# Side-chain swaps in an antibody designed against YozC

A methionine at the very start of the target chain lies between the two halves of the starting antibody Fv, touching loops of both the heavy chain (HC) and the light chain (LC). It belongs to YozC, an uncharacterized protein from Bacillus subtilis. Every structure and change in binding described here is predicted rather than measured.

Target sequence: MIHKNWLEKETIKKVKCVQTNAKKYIVNRVLTPGKEYEVKNETEEFLFVVDNTNKVGGYYKEYFEEM

Starting antibody: VH: EVQLVESGGGLVQPGGSLRLSCAASGFTFSDDAMNWVRQAPGKGLEWVGEIGMKSDDGTTHYAESVKGRFTISRDDSKNSLYLQMNSLKTEDTAVYYCARLSPVFPYGRVFYVAFDPWGQGTTVTVSS VL: DIVMTQTPLSLSVTPGQPASISCKSSQSLEDSYGDNWLNWVLQKPGQSPQRLIYEASNRFSGVPDRFSGSGSGTDFTLKISRVEAEDVGVYYCMQTGDLPTFGQGTKLEIK

In silico complex, binder last:
Amino acid sequence: MIHKNWLEKETIKKVKCVQTNAKKYIVNRVLTPGKEYEVKNETEEFLFVVDNTNKVGGYYKEYFEEM
Amino acid sequence: EVQLVESGGGLVQPGGSLRLSCAASGFTFSDDAMNWVRQAPGKGLEWVGEIGMKSDDGTTHYAESVKGRFTISRDDSKNSLYLQMNSLKTEDTAVYYCARLSPVFPYGRVFYVAFDPWGQGTTVTVSS
Amino acid sequence: DIVMTQTPLSLSVTPGQPASISCKSSQSLEDSYGDNWLNWVLQKPGQSPQRLIYEASNRFSGVPDRFSGSGSGTDFTLKISRVEAEDVGVYYCMQTGDLPTFGQGTKLEIK
């Protein structure tokens, strides 16, 4: 799984979760508003962060703000 | 429309070399990891290898059966994926597909774990 | 490598009857969050493979609801509630928990 390879990459930046309800999805099981997350990869649409499961998950960017 | 088209297959002798190409269109190629999968005549699907997206800086992984003989590369300016096959063996005879690693959205969490689309395939025959 | 084993390797089904295909993995495909990294793929005669099911039980867009996936850990099943002529082809399970590996395939035919 390519996400496992991203877990071992250097952190690109940190972002703060500002909401968990966007794009018709609720991700409050894996992200917590107010918590900071390490970004391991980024595409045009998505940030890939070490989430609350301690694995790299992808998310729409609007869940976060730049720090 | 998202589309992948393989080319470069043909007949080659054992020990020879061949380079396959996969032309991509209809998506942001540099944001997607790409894969090669092959199918020997009358047999099932076998994963050959992957190359990461542009931000993965050329990272590749290979099946043990091809490691050291095959090299995957990409040229994002040409929306193209390549498979360089060296030291070919008769067991490398197959239809070769390129496939995009595509996202799925279990509960809004994005994972790149599905192959879509697949190309039409290109046939490689290794025979004396 | 995670070995994927499908049974049966071949099925002959009367149209309108159900079909069931088993897939077993040599290691658990369930992660610590409870996600099962098992996909189902169909290759129709003379065609490239196409996606059917992701994460054990989720249908891709455009896949008819007569297809259903189930299972967890090491044991997975694909069911077709009523087989139609367009369902003929070879069905593969594929794991994505590590470097991808496929089952041997199950050929579905109409009799």

Antibody residues carry HC or LC and are numbered sequentially along each chain; unprefixed residues belong to YozC. Each candidate is made from, and compared with, the incumbent, the best design so far.

## 1. Alanine at HC 52

Alanine in place of HC Gly52 adds a methyl group where CDR-H2 grazes Ile2. The swap is predicted to diminish binding slightly and is discarded. Alanine still only grazes Ile2, while HC Ser55 loses its backbone hydrogen bond to Lys9, suggesting a small disturbance of the loop.

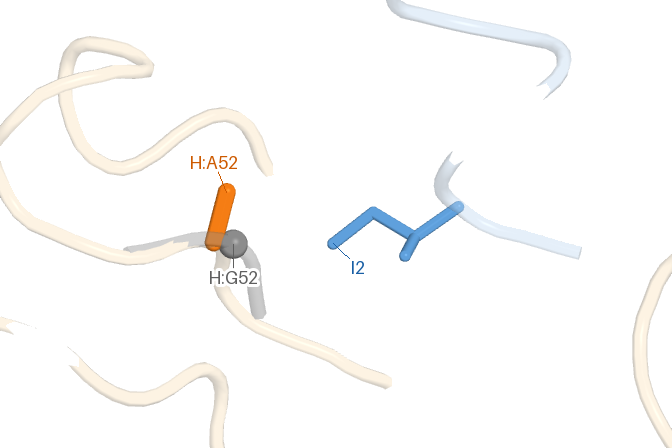
Alanine (orange) in place of HC Gly52 (gray), beside the target's Ile2 (blue). The close-ups each come from a single predicted structure, whose polar contacts are dashed; the text follows the consensus of the predictions, so the two can differ.

## 2. Tryptophan at HC 52, isoleucine at HC 112

This candidate has tryptophan in place of HC Gly52, beside Ile2, and isoleucine in place of HC Tyr112, which rests on Phe48 and makes a backbone hydrogen bond to His3. Predicted binding diminishes sharply, so the incumbent stays. Tryptophan reaches Ile2 and Asn5, and isoleucine adds Trp6 to the old contacts. However, HC Leu101 leaves Ile2, so the new bulk may displace existing packing.

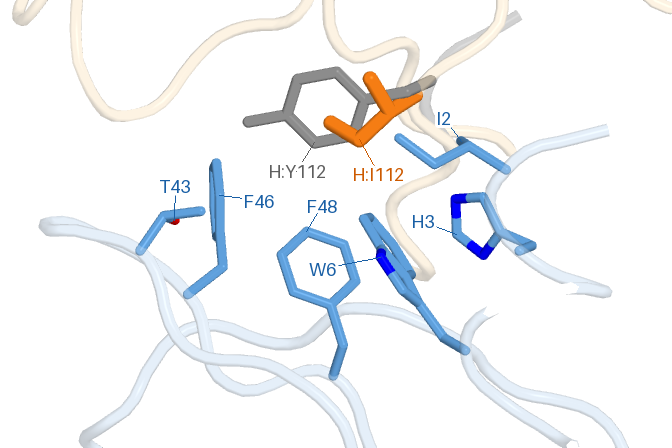
Isoleucine in place of HC Tyr112, near His3, Trp6 and Phe48.

## 3. Swaps at HC 50, HC 107 and LC 33

Glutamine goes in place of HC Glu50, which brushes Asn5; methionine in place of HC Tyr107, which skims Tyr25, Ile26 and Val27; and phenylalanine in place of LC Tyr33, which lies against Val30 and Thr53. Binding is predicted to be essentially unchanged, and nothing is kept. Both HC positions remain peripheral, while phenylalanine preserves the tyrosine's packing and adds Arg29.

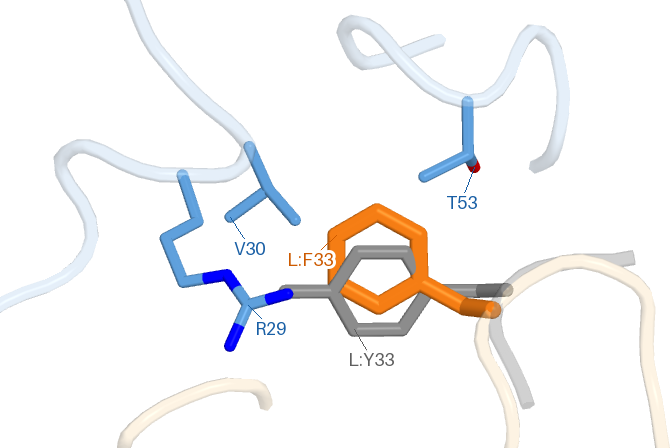
Phenylalanine in place of LC Tyr33, with Arg29, Val30 and Thr53.

## 4. Arginine at HC 31, phenylalanine at HC 52

HC Asp31 touches Thr43 and hydrogen-bonds to the backbone of the similarly charged Glu44. Arginine takes its place, alongside phenylalanine in place of HC Gly52, near Ile2. The pair probably diminishes predicted binding and is dropped. Phenylalanine meets Ile2 and Asn5, but arginine finds no stable partner: reversing the charge forfeits a hydrogen bond without creating a salt bridge.

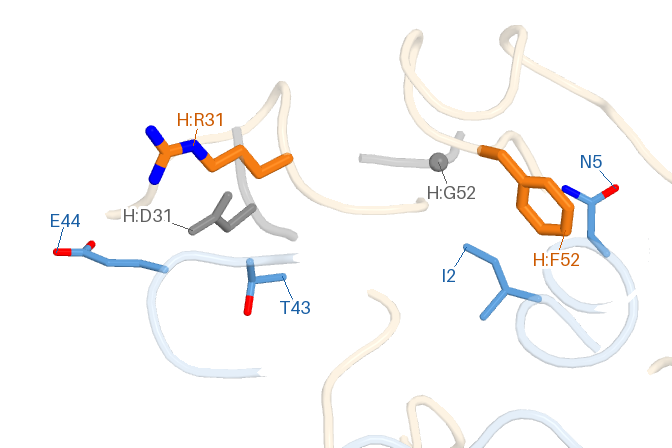
Arginine and phenylalanine in place of HC Asp31 and HC Gly52, with Ile2, Asn5, Thr43 and Glu44.

## 5. Swaps at HC 55, HC 111 and LC 97

Threonine stands in place of HC Ser55, which hydrogen-bonds to Lys9 and Asn41; arginine in place of HC Phe111, which covers Met1, His3 and Gly57; and tyrosine in place of LC Gly97, which makes a backbone hydrogen bond to Lys4. The combination is predicted to diminish binding and is rejected. Threonine adds a bond to Glu42's backbone, and tyrosine bonds to Met1 instead of Lys4. Arginine retains only His3, so lost aromatic packing may be responsible.

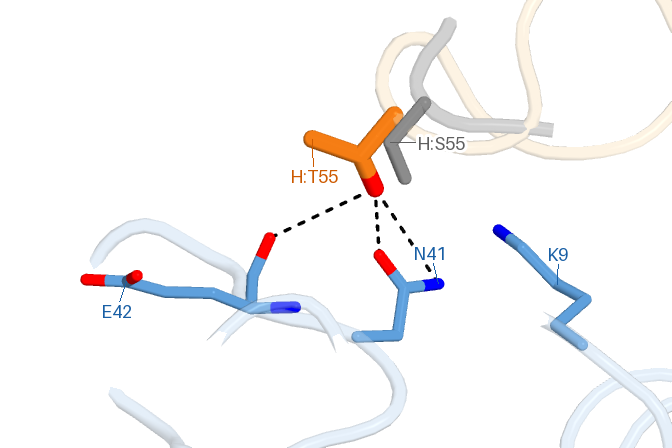
Threonine in place of HC Ser55, with Lys9, Asn41 and Glu42.

## 6. Histidine at HC 110

HC Val110 sits against Phe46 and Gly58, pairing backbone to backbone with the latter. Histidine in its place is predicted to diminish binding greatly, and valine stays. The antibody shifts on the target, the pairing disappears, and histidine hydrogen-bonds to Asp51 and Thr53. A larger, polar ring apparently cannot replace valine's compact fit against this strand.

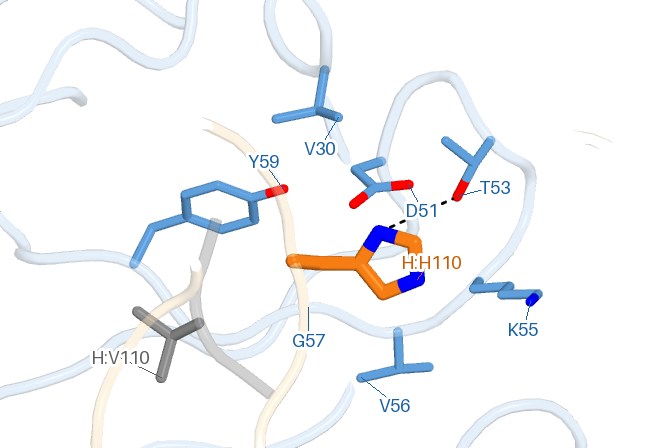
Histidine in place of HC Val110, with the old binder overlaid on the new pose, near Asp51, Thr53, Lys55 and Gly57.

## 7. Asparagine at HC 105

Asparagine in place of HC Phe105 removes a ring that leans on Phe46 and Tyr60. The swap is predicted to boost binding, and this candidate becomes the incumbent. Asparagine rests against Tyr25 and hydrogen-bonds to Tyr60. A small amide plausibly suits these tyrosines, which offer polar hydroxyls as well as rings.

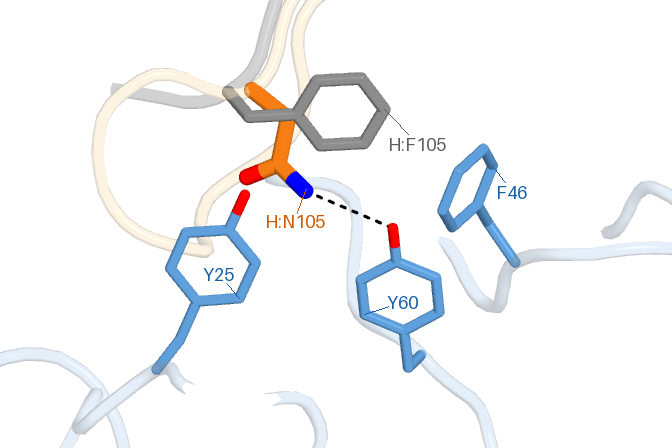
Asparagine in place of HC Phe105, with Tyr25, Phe46 and Tyr60.

## 8. Proline at HC 105

Proline in place of HC Asn105 changes the partner of Tyr25 and Tyr60. Predicted binding diminishes steeply, so asparagine is retained. Proline makes no lasting contact, although its neighbours reach Tyr25. It has no side-chain amide to offer Tyr60 and may also distort the loop.

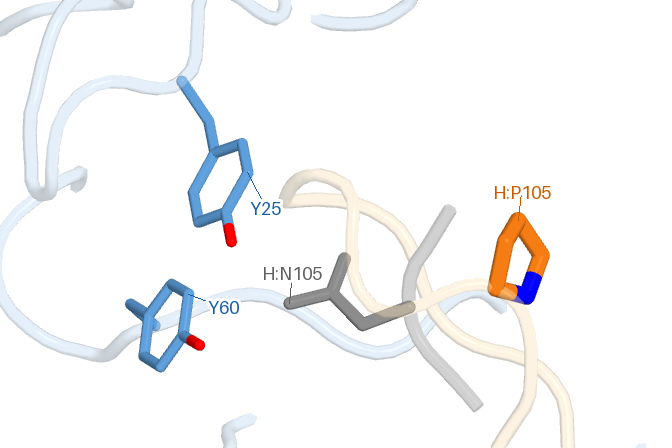
Proline in place of HC Asn105, with Tyr25 and Tyr60.

## 9. Phenylalanine at HC 112, leucine at LC 97

Phenylalanine in place of HC Tyr112, now touching Trp6 and Phe48 and bonded to His3, accompanies leucine in place of LC Gly97, bonded to Lys4. Together they are predicted to diminish binding severely, and neither is kept. Leucine preserves its bond. Phenylalanine touches the same residues but loses the backbone bond to His3, and HC Phe111 leaves Met1 and His3. CDR-H3 may have been unseated, though either swap could be the cause.

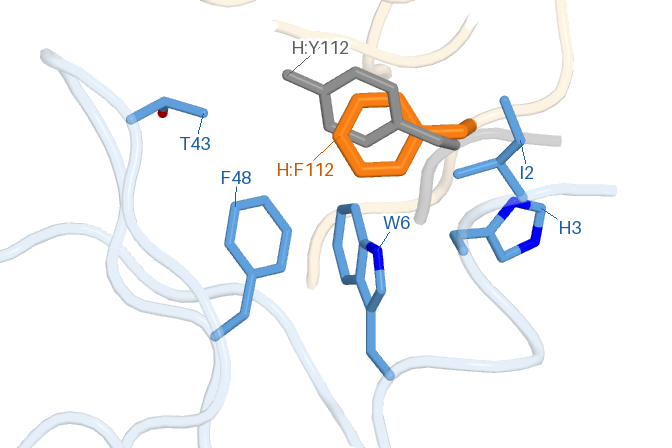
Phenylalanine in place of HC Tyr112, near His3, Trp6 and Phe48.

## 10. Swaps at HC 107, LC 33 and LC 97

Glycine goes in place of HC Tyr107, which skims Tyr25 through Val27; aspartate in place of LC Tyr33, resting on Thr53; and tyrosine in place of LC Gly97, bonded to Lys4. The set is predicted to boost binding, and all three enter the incumbent. Aspartate hydrogen-bonds to Thr53 and forms a salt bridge with Lys55, tyrosine adds backbone pairing with Met1, and glycine remains peripheral. Complementary charge may help, but no swap is isolated.

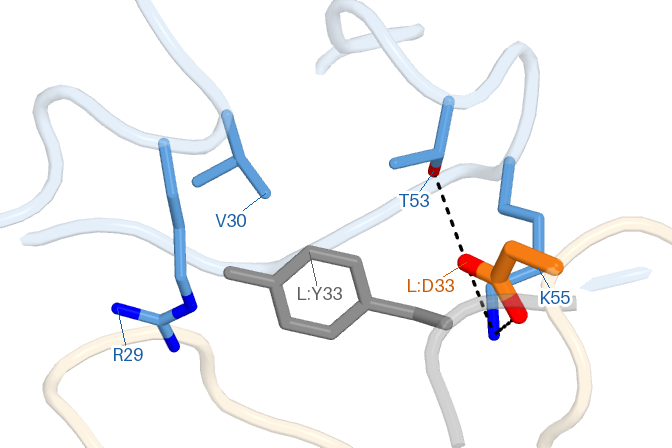
Aspartate in place of LC Tyr33, near Thr53 and Lys55.

## 11. Leucine at HC 103, arginine at HC 111

This candidate carries leucine in place of HC Pro103, which has no regular partner, and arginine in place of HC Phe111, now touching only His3. Binding is predicted to diminish, leaving the incumbent intact. Leucine reaches Phe46 and arginine keeps His3, but HC Asn105 loses its bond to Tyr60 and LC Asp31 its salt bridge with Lys55. These indirect losses may outweigh the added packing.

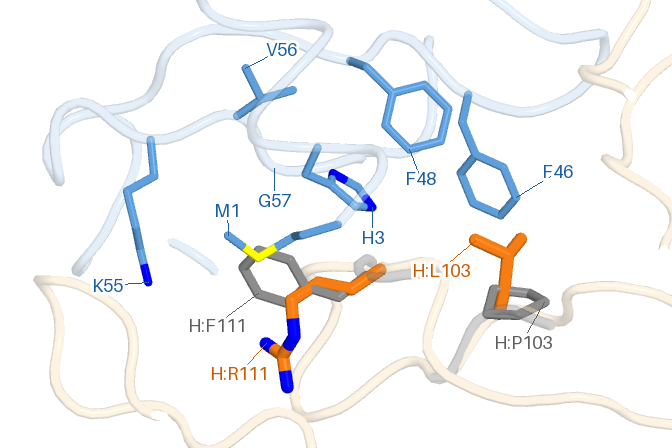
Arginine and leucine in place of HC Phe111 and HC Pro103, near His3, Phe46 and Lys55.

## 12. Swaps at HC 55, HC 111 and LC 96

Threonine appears in place of HC Ser55, bonded to Lys9, Asn41 and Glu42; arginine in place of HC Phe111, against His3; and leucine in place of LC Thr96, paired with Met1's backbone. Predicted binding diminishes, and the candidate is set aside. The new residues keep these contacts except Glu42, but LC Asp31 again loses its salt bridge with Lys55. Every candidate with HC Arg111 fares worse, which implicates that arginine without isolating it.

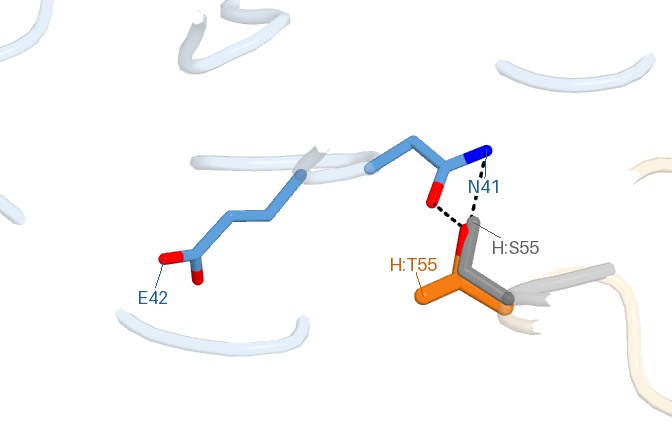
Threonine in place of HC Ser55, with Asn41 and Glu42.

## 13. Glutamine at HC 106

HC Pro106 makes a backbone hydrogen bond to Arg29. Glutamine in its place leaves predicted binding about level and is not adopted. The bond persists, presumably because it needs no particular side chain. LC Asp33 loses Thr53 and Lys55 without evident cost, which cautions against crediting it alone for candidate 10.

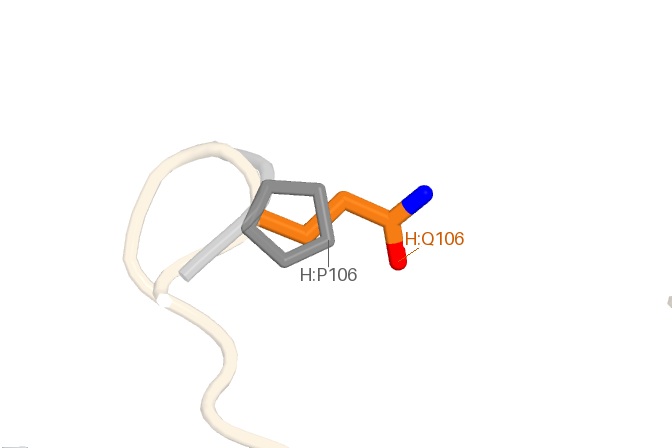
Glutamine in place of HC Pro106, with no target residue near enough to draw.

## 14. Glutamine at HC 31, tyrosine at HC 106

Glutamine in place of HC Asp31, which contacts Thr43 and Glu44, joins tyrosine in place of HC Pro106, bonded to Arg29. The pair is predicted to boost binding slightly and is carried forward. Tyrosine has no consistent contact, whereas glutamine keeps the bond to Glu44's backbone and packs against both Thr43 and Glu44. Relief of charge repulsion is a plausible explanation, though the swaps are not separated.

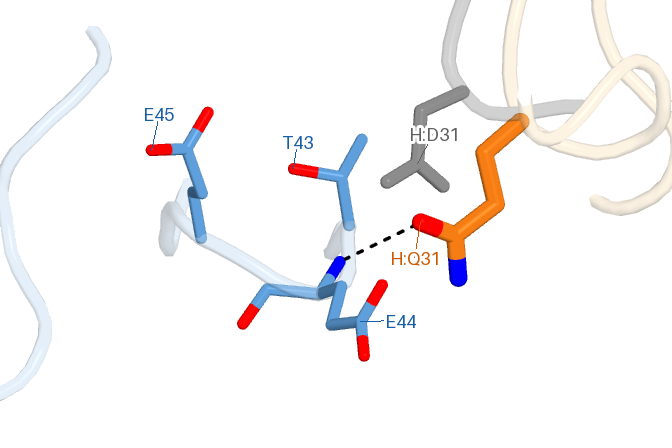
Glutamine in place of HC Asp31, with Thr43, Glu44 and Glu45.

## 15. Swaps at HC 101, HC 105 and HC 110

CDR-H3 receives methionine in place of HC Leu101, which touches Ile2; glutamine in place of HC Asn105, by Tyr25 and Tyr60; and tryptophan in place of HC Val110, on Phe46 and Gly58. Binding is predicted to diminish greatly, so the incumbent holds. Tryptophan keeps valine's contacts and adds Tyr60, but methionine loses Ile2 and glutamine keeps only Tyr25. The larger residues may crowd out the hydrogen bond to Tyr60.

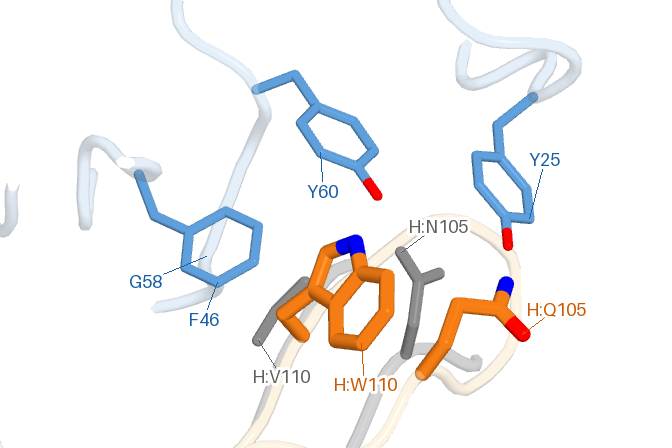
Tryptophan and glutamine in place of HC Val110 and HC Asn105, with Tyr25, Phe46, Gly58 and Tyr60.

## 16. Swaps at HC 105, HC 107 and LC 33

Proline goes in place of HC Asn105, by Tyr25 and Tyr60; arginine in place of HC Gly107, which skims Tyr25 through Val27; and tyrosine in place of LC Asp33, which engages Thr53 and Lys55. These swaps are predicted to diminish binding sharply and are discarded. Proline merely brushes the target's tyrosines, and arginine approaches the likewise positive Arg29. Tyrosine rests on Val30 and Thr53, while the LC salt bridges to Lys55 vanish. Each change could contribute.

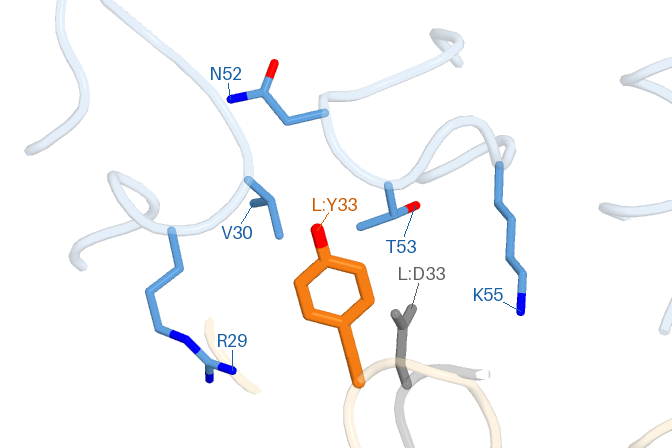
Tyrosine in place of LC Asp33, near Val30, Thr53 and Lys55.

## What YozC asks of a binder

Candidate 14 is the best overall, with predicted binding far above the start. It combines HC Gln31, HC Asn105, HC Tyr106, HC Gly107, LC Asp33 and LC Tyr97, and its interface is modelled with confidence.

Final antibody: VH: EVQLVESGGGLVQPGGSLRLSCAASGFTFSQDAMNWVRQAPGKGLEWVGEIGMKSDDGTTHYAESVKGRFTISRDDSKNSLYLQMNSLKTEDTAVYYCARLSPVNYGGRVFYVAFDPWGQGTTVTVSS VL: DIVMTQTPLSLSVTPGQPASISCKSSQSLEDSDGDNWLNWVLQKPGQSPQRLIYEASNRFSGVPDRFSGSGSGTDFTLKISRVEAEDVGVYYCMQTYDLPTFGQGTKLEIK

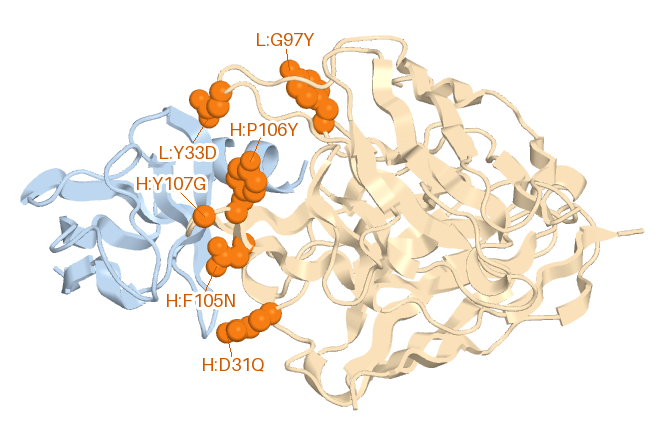
The final complex, with YozC pale blue, the antibody pale orange and side chains that differ from the start as orange spheres.

The predictions favor an interface centred on CDR-H3. It has a compact valine at HC 110 paired with Gly58, and a short amide at HC 105 bonded to Tyr60, the only gain traced to a single swap. Combined swaps also support retaining hydrophobic HC Leu101 on Ile2, aromatic HC Phe111 on His3, and HC Tyr112 on Trp6 and Phe48. Around this core, the favored design places a neutral amide at HC 31 beside Glu44, acids at LC 31 and LC 33 facing Lys55, and CDR-L3 backbone bonds at Met1 and Lys4.

The predictions disfavor enlarging HC Gly52, histidine at HC 110 and proline at HC 105. Less certainly, they argue against tryptophan at HC 110 and arginine at HC 31, HC 107 or HC 111. Overall, they favor polar groups matched to their neighbours over extra bulk that unsettles existing contacts.